# Substitutions in a minibinder against a bacterial response regulator

The target was a bacterial response regulator, or possibly one domain of it. Its site comprised a helix and neighbouring loops, with both exposed nonpolar side chains and acidic residues. The 69-residue minibinder faced this surface with its second and third helices.

Target sequence: MGTKKILVVDDDPLTCELISKILEINGFETAIVTEHKKVLETTKNEQPDLILMDYHLGTTHGLEILQLVKAKPWGQDIPIIIASGIDRKSVVLDAGADAFLLKPFDWAELVAAVNDLLQE

Starting binder: MDYLERYRRLARESKDPRMVGRLLQMASQIESARRAIERAEEPDPRLLLLYSIMRELFAKLVARWRRQQ

Predicted structure:
């Protein structure tokens, strides 16, 4: 029986640290990815219960990564939340994201979105 | 110190919308935590720790912004 693990994907290490600390104080384990090219490998290796991913990941968009994860047997059932500073909710949900968070969100909004998708 | 006011000053000087967004996100989280701490009769020690960590992260982000000027 394990603590739920959240993969935090953002190309800014300070943002990753902030989000990870918020999740950890709320009872989750976290793993961090700052490079978009490592998301698939890390998802396979860490087997997270949920991915929280920024829409902008350096030279690519989180929607490309979303589609790659959802195409894998080991990734297709992992809920994915996309976060963006611009309201992209309909676009990301149409692409297969499980939820959207508009920045700036407070820590309670983040935790609620994660809990809603990880309902037990 | 009001971190949203500090954000506004920095945002006027930056042309990097991603940096502006990071500053806003972090300032918003700091102010949200501060209000929760002030409203609580006995604040959760983990919330106090998180508040301290977030202020430290904000300082690091500001230091990085200053290198970009």
């Amino acid at each position: 029986m394990g603590t739920k693990k959240i993969l935090v994907v953002d190309d800014d290490p300070l943002t990753c640290e902030l989000i990870s600390k918020i999740l950890e104080i709320n009872g989750f384990e976290t793993a961090i990815v700052t490079e978009h090219k490592k998301v698939l490998e890390t998802t396979k290796n860490e087997q997270p219960d949920l991915i929280l991913m920024d829409y902008h990941l350096g030279t690519t968009h989180g929607l490309e990564i979303l589609q790659l994860v959802k195409a894998k047997p080991w990734g297709q059932d992992i809920p994915i939340i996309i976060a963006s500073g611009i309201d992209r909710k309909s676009v990301v949900l149409d692409a297969g994201a499980d939820a959207f968070l508009l920045k700036p969100f407070d820590w309670a909004e983040l935790v609620a979105a994660v809990n809603d998708l990880l309902q037990e | 110190m009001d971190y949203l006011e500090r954000y506004r000053r920095l945002a006027r000087e930056s042309k990097d919308p991603r940096m502006v967004g990071r500053l806003l996100q972090m300032a918003s989280q700091i102010e949200s935590a501060r209000r929760a701490i002030e409203r609580a009769e006995e604040p959760d020690p983990r919330l106090l720790l998180l508040y301290s960590i977030m202020r430290e992260l904000f300082a690091k982000l500001v230091a990085r912004w200053r290198r970009q000027q």

All structures and binding outcomes were computed, and none was measured. Each variant was built on, and compared with, the running best, initially the starting binder. Substitutions always refer to the binder.

## 1. R18H, S32T, L50T, L57K

For binding the target, R18H, S32T, L50T and L57K were predicted to make the binder far inferior to the running best. No reliable complex emerged. Binder Arg18 had paired with target Asp11, while Ser32 had only grazed the site. Binder Leu50 had covered target Lys21, Ile22 and Ile25, and Leu57 target Glu17 and Leu18. Losing a salt bridge and nonpolar cover together may have been responsible.

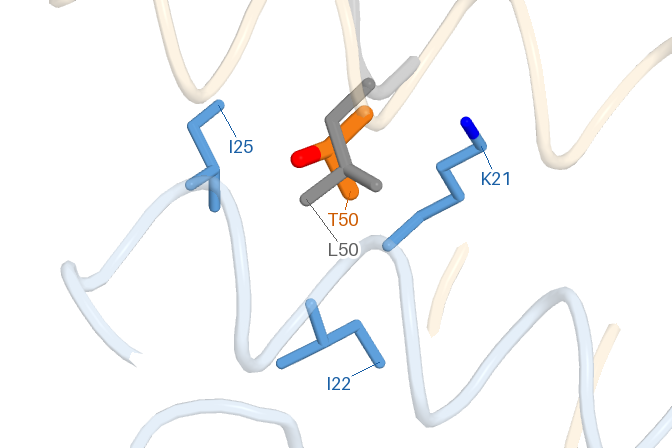
L50T, overlaid on the earlier design's pose near target Lys21, Ile22 and Ile25, with the old side chain gray, the new one orange and target residues blue. In every panel, a dashed line is a polar contact in that particular model; a bond that most other predictions lack is treated as absent in the text.

## 2. Q29N

Under Q29N, predicted affinity moved upward. Binder Gln29, in helix 2, had hydrogen-bonded to the backbone of target Phe105 and Trp107. Asparagine preserved these bonds and the contact with target Asp106, while packing less against Ile22 and Trp107. The shorter amide perhaps reached the same backbone with less crowding. Q29N was carried forward.

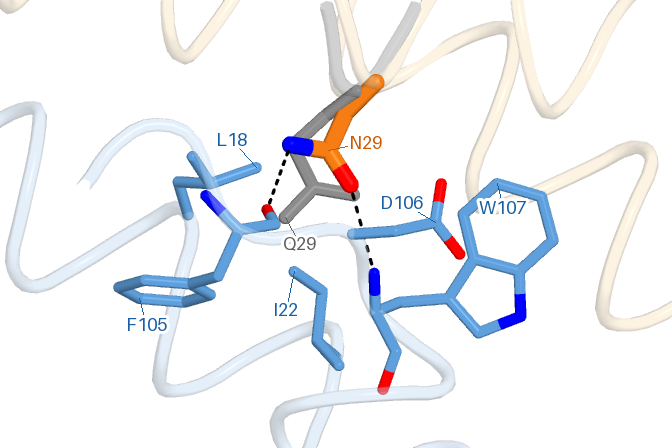
Q29N beside target Ile22, Phe105, Asp106 and Trp107.

## 3. L24D, R46K, L47F, L57V

Against the running best, L24D, R46K, L47F and L57V gave much weaker predicted binding, with no dependable pose. Binder Leu24 had rested on target Pro104, Arg46 had hydrogen-bonded to the target Ile25 backbone, Leu47 had touched target Trp107, and Leu57 had covered target Glu17 and Leu18. Placing a carboxylate against proline was one plausible cost, although no substitution was isolated.

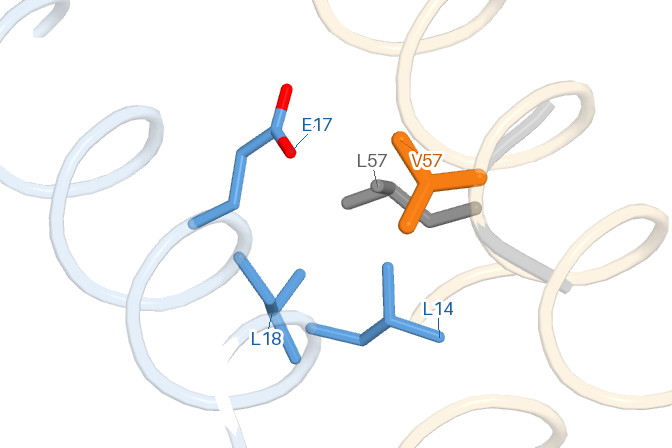
L57V, overlaid on the earlier design's pose near target Leu14, Glu17 and Leu18.

## 4. A33R

With A33R, the binder was predicted to be far inferior to the running best at binding the target. The methyl group of binder Ala33, in helix 2, had lain against target Trp107, and the variant could not be placed with confidence. A long, charged side chain probably did not fit so close to the indole ring.

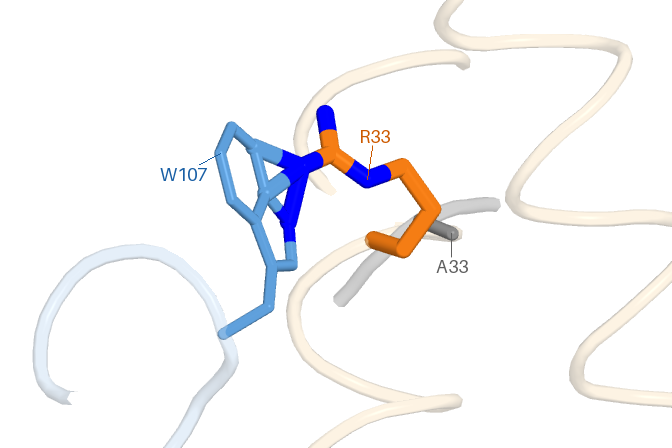
A33R beside target Trp107.

## 5. I53V

Under I53V, predicted affinity barely moved. Both isoleucine and valine at this helix 3 position leaned on target Lys21, suggesting that the extra carbon added little. Ile53 was retained.

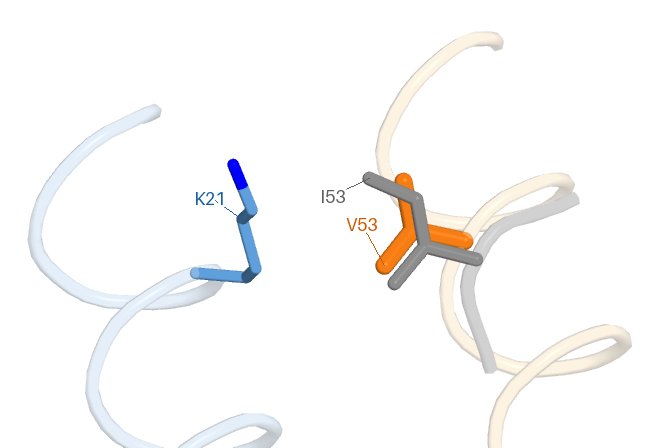
I53V beside target Lys21.

## 6. Q25L, S28T, L50M, K60R

Compared with the running best, Q25L, S28T, L50M and K60R gave stronger predicted binding. Binder Leu25 gave up glutamine's hydrogen bond to the target Phe105 backbone but made nonpolar contact with target Leu18, Pro104 and Phe105. Binder Thr28 settled against target Pro104, which serine had only brushed. Binder Met50 exchanged contact with target Lys21 for Trp107, and Arg60 added a salt bridge to target Glu17.

Better nonpolar cover may have outweighed the losses, which included the bridge from binder Arg22 to target Asp12. The substitutions shared the credit, and all were carried forward.

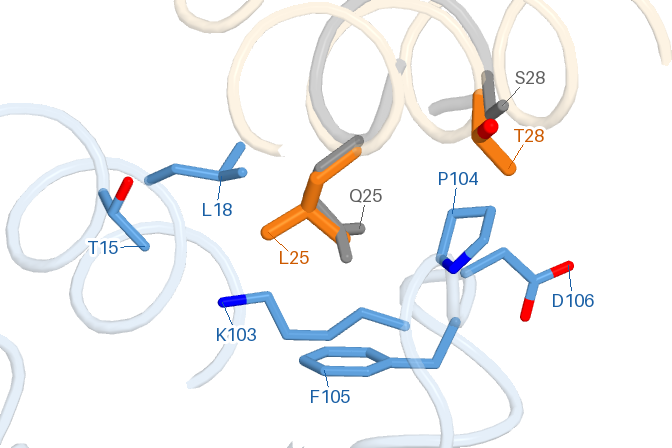
Q25L and S28T near target Leu18, Pro104 and Phe105.

## 7. L49I, M54Y

In terms of target binding, L49I and M54Y made the binder far inferior to the running best in the prediction. Binder Leu49 had lacked a stable contact, and isoleucine only grazed target Ile25. Binder Tyr54 kept methionine's contact with target Leu18 and reached Ile22, which binder Met50 no longer touched. The contacts did not explain so large a loss, though a rigid ring may have fitted worse than flexible methionine.

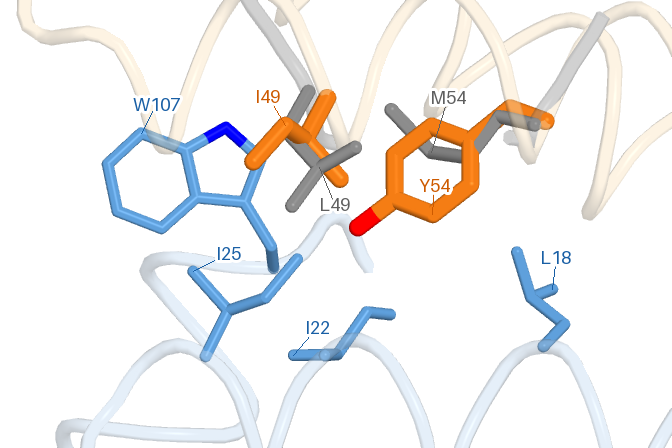
M54Y and L49I near target Leu18, Ile22, Ile25 and Trp107.

## 8. R22V

Under R22V, computed affinity fell sharply. Binder Arg22 had formed a salt bridge with target Asp11 and lain against Asp12, whereas valine only skimmed target Asp12 and Thr15. Binder Arg60 also lost target Leu14. The acidic loop appeared to need a long, positively charged partner.

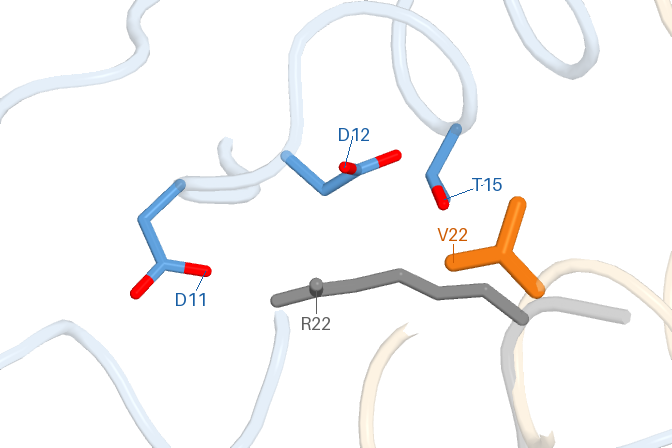
R22V beside target Asp11, Asp12 and Thr15.

## 9. M26H, M50L

Relative to the running best, M26H and M50L gave stronger predicted binding. Binder Met26 had touched target Leu14; histidine also reached Leu18 and hydrogen-bonded to Thr15. Its ring offered both a packing face and a polar edge, which plausibly suited this mixed surface. The restored binder Leu50 regained target Lys21 and kept Ile25 but left Ile22 and Trp107, while binder Met54 picked up target Ile22. Their contributions were not separated, and both substitutions were carried forward.

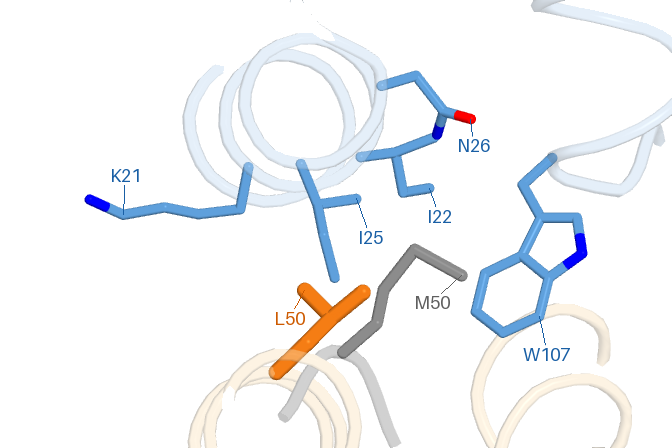
M50L beside target Lys21, Ile22, Ile25 and Trp107.

## 10. I53S

For binding the target, I53S was predicted to leave the binder on par with the running best. Serine still touched target Lys21, so this position seemed not to require a large hydrophobic group. Ile53 stayed.

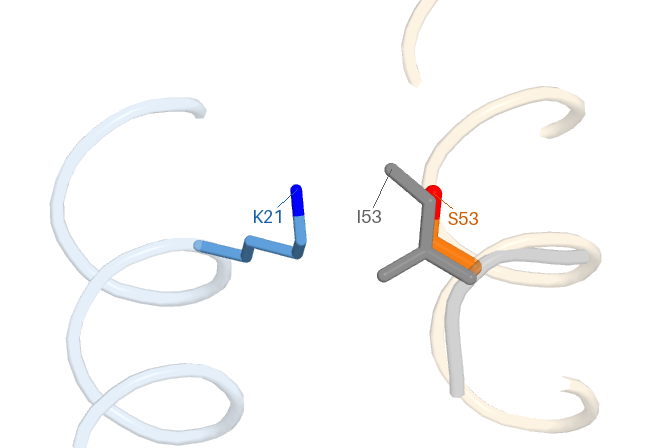
I53S beside target Lys21.

## 11. L25F

Under L25F, modelled affinity was essentially unchanged. Binder Leu25 had contacted target Pro104 and Phe105, and phenylalanine extended to target Thr15, Leu18 and Ile19. Binder Ser32 also gained a hydrogen bond to target Trp107. There was evidently room for a ring, but the added contacts brought no clear benefit, and Leu25 was kept.

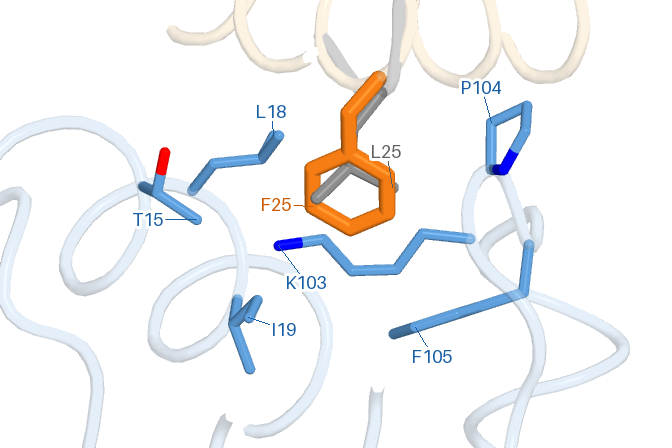
L25F among target Thr15, Leu18, Ile19, Pro104 and Phe105.

## 12. H26E

Against the running best, H26E gave much weaker predicted binding. Glutamate lost histidine's hydrogen bond to target Thr15 and its contact with Leu14, and scarcely reached Leu18. Binder Met54 also lost target Ile22. A negative charge was probably ill suited to a spot between leucines and an acidic loop.

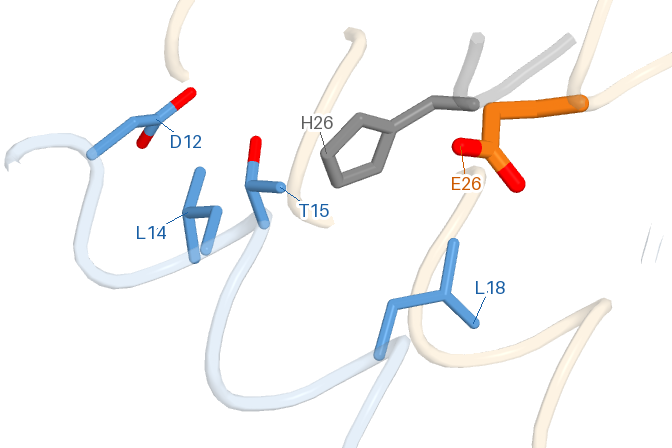
H26E near target Asp12, Leu14, Thr15 and Leu18.

## 13. H26L, N29F

With H26L and N29F, the binder was predicted to be far inferior to the running best at binding the target. Binder Leu26 kept only target Leu18. Binder Phe29 touched target Leu18, Ile22 and Phe105 through Trp107, but could not make asparagine's backbone hydrogen bonds. Salt bridges from binder Arg18 to target Asp54 and from binder Arg22 to target Asp11 also disappeared. Broader nonpolar contact apparently could not replace these polar interactions.

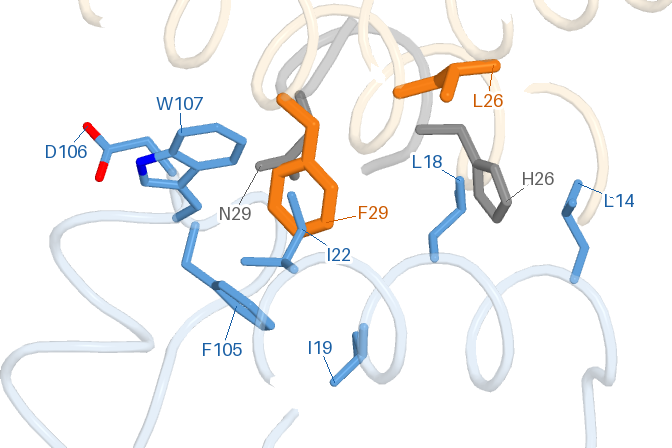
N29F and H26L near target Leu14, Leu18, Ile22, Phe105 and Trp107.

## 14. A33V

Under A33V, predicted affinity held roughly level. Valine, like alanine, rested against target Trp107, and binder Ser32 gained a hydrogen bond to that residue. The position thus seemed to accept a modest nonpolar enlargement, though not arginine. Ala33 was retained.

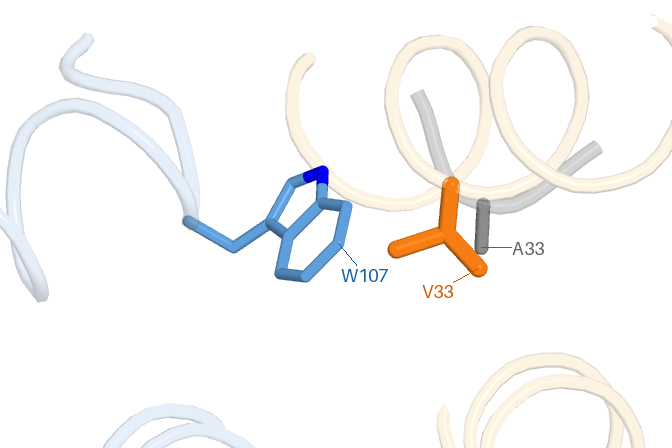
A33V beside target Trp107.

## 15. I53V

Compared with the running best, I53V gave about equivalent predicted binding, as it had in the earlier background. Valine now only grazed target Lys21, and binder Thr28 gained contact with target Asp106. The lysine contact again appeared to matter little, and Ile53 remained.

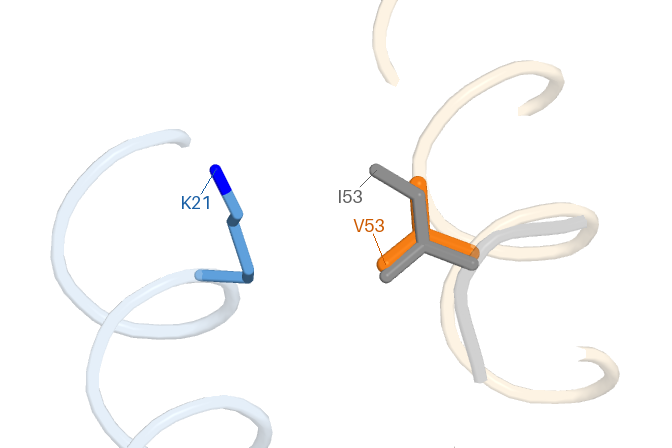
I53V beside target Lys21.

## 16. L61Y, R64Y

In terms of target binding, L61Y and R64Y were predicted to make the binder inferior to the running best. In helix 3, Tyr61 preserved leucine's contact with target Leu14 and added a hydrogen bond to target Asp12. Binder Tyr64 lost arginine's salt bridge to that aspartate and found no lasting partner. The neutral hydrogen bond may have been a poor exchange for the charge pair.

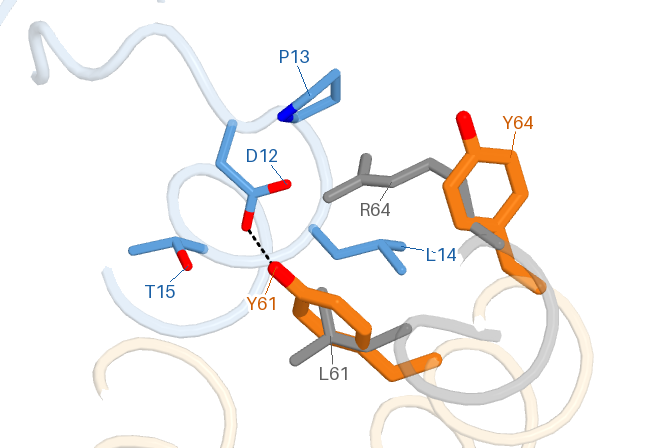
L61Y and R64Y near target Asp12, Pro13, Leu14 and Thr15.

## 17. I53V, L57P

Under I53V and L57P, computed affinity dropped steeply. Binder Val53 still touched target Lys21, while Pro57 kept target Glu17 but lost Leu18. The hydrogen bond from binder His26 to target Thr15 also vanished. Because I53V alone had been neutral, proline was the likely cause: it lacks a backbone amide hydrogen and could have distorted helix 3.

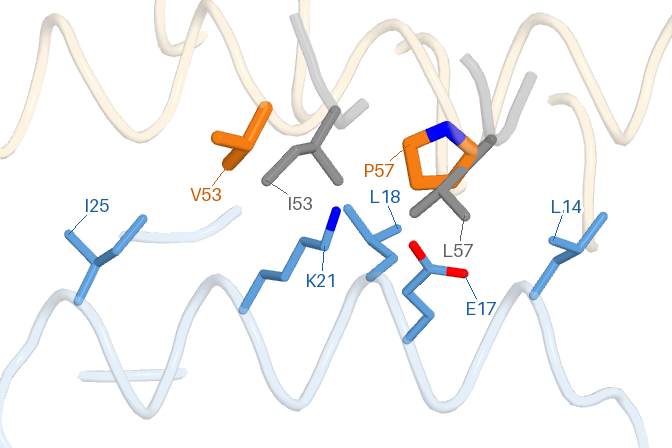
L57P and I53V near target Glu17, Leu18 and Lys21.

## 18. H26N, A33I, R46G, L57R

Relative to the running best, H26N, A33I, R46G and L57R gave much weaker predicted binding, and no credible complex was obtained. Binder His26 had engaged target Leu14, Thr15 and Leu18, Ala33 had met target Trp107, and Arg46 target Ile25. Replacing binder Leu57 with arginine may have put a charge over target Leu18, and glycine may have loosened helix 3, but the effects could not be separated.

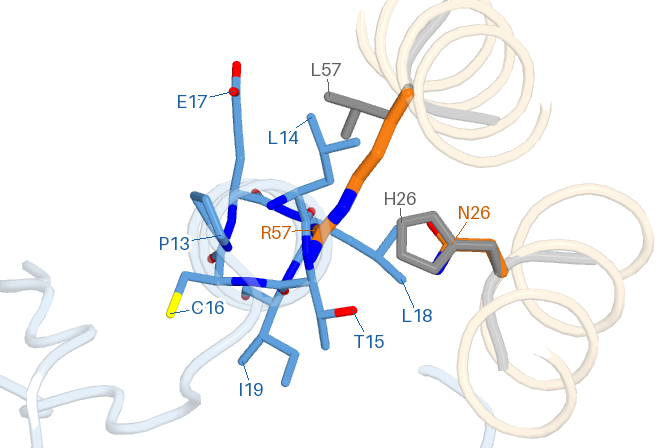
L57R and H26N, overlaid on the earlier design's pose near target Leu14, Thr15, Glu17 and Leu18.

## The best design and what the target favored

Variant 9 was the overall best. It differed from the start by Q25L, M26H, S28T, Q29N and K60R, had a confidently modelled interface, and was predicted to bind far more strongly.

Final binder: MDYLERYRRLARESKDPRMVGRLLLHATNIESARRAIERAEEPDPRLLLLYSIMRELFARLVARWRRQQ

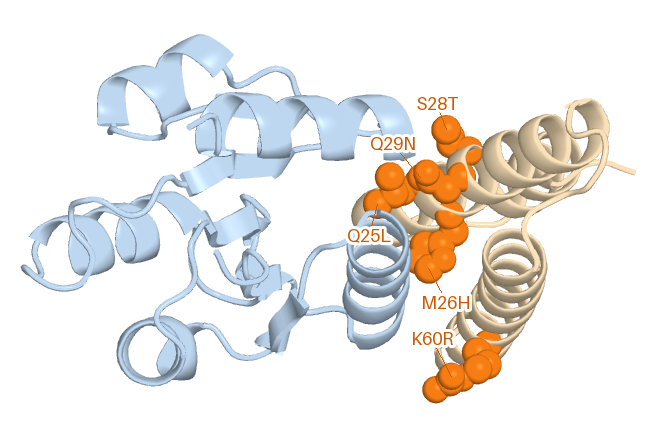
The final complex, with the target pale blue, the binder pale orange and side chains that differ from the start as orange spheres.

The predictions favored positive charge facing the target's acidic residues: binder Arg18 at target Asp11 and Asp54, Arg22 at Asp11, and Arg64 at Asp12. Of these arginines, only Arg22 was tested alone. They also favored well-placed polar groups, with binder Asn29 bonding to the backbone of target Phe105 and Trp107, and binder His26 to target Thr15.

Around these, the preferred designs supplied nonpolar cover. Binder Leu24, Leu25 and Thr28 lay over target Pro104, and a small residue at binder position 33 met target Trp107. Binder Leu50, Met54, Leu57 and Leu61 ran along the target helix from Ile25 to Leu14. Binder position 53 was permissive, and position 25 accepted leucine or phenylalanine.

The predictions argued against valine at binder position 22, glutamate at 26, arginine at 33 and, most likely, proline within helix 3. On evidence from combined substitutions only, they also disfavored aromatic rings at binder positions 29, 54 and 64, and any replacement of Leu57 that was tried.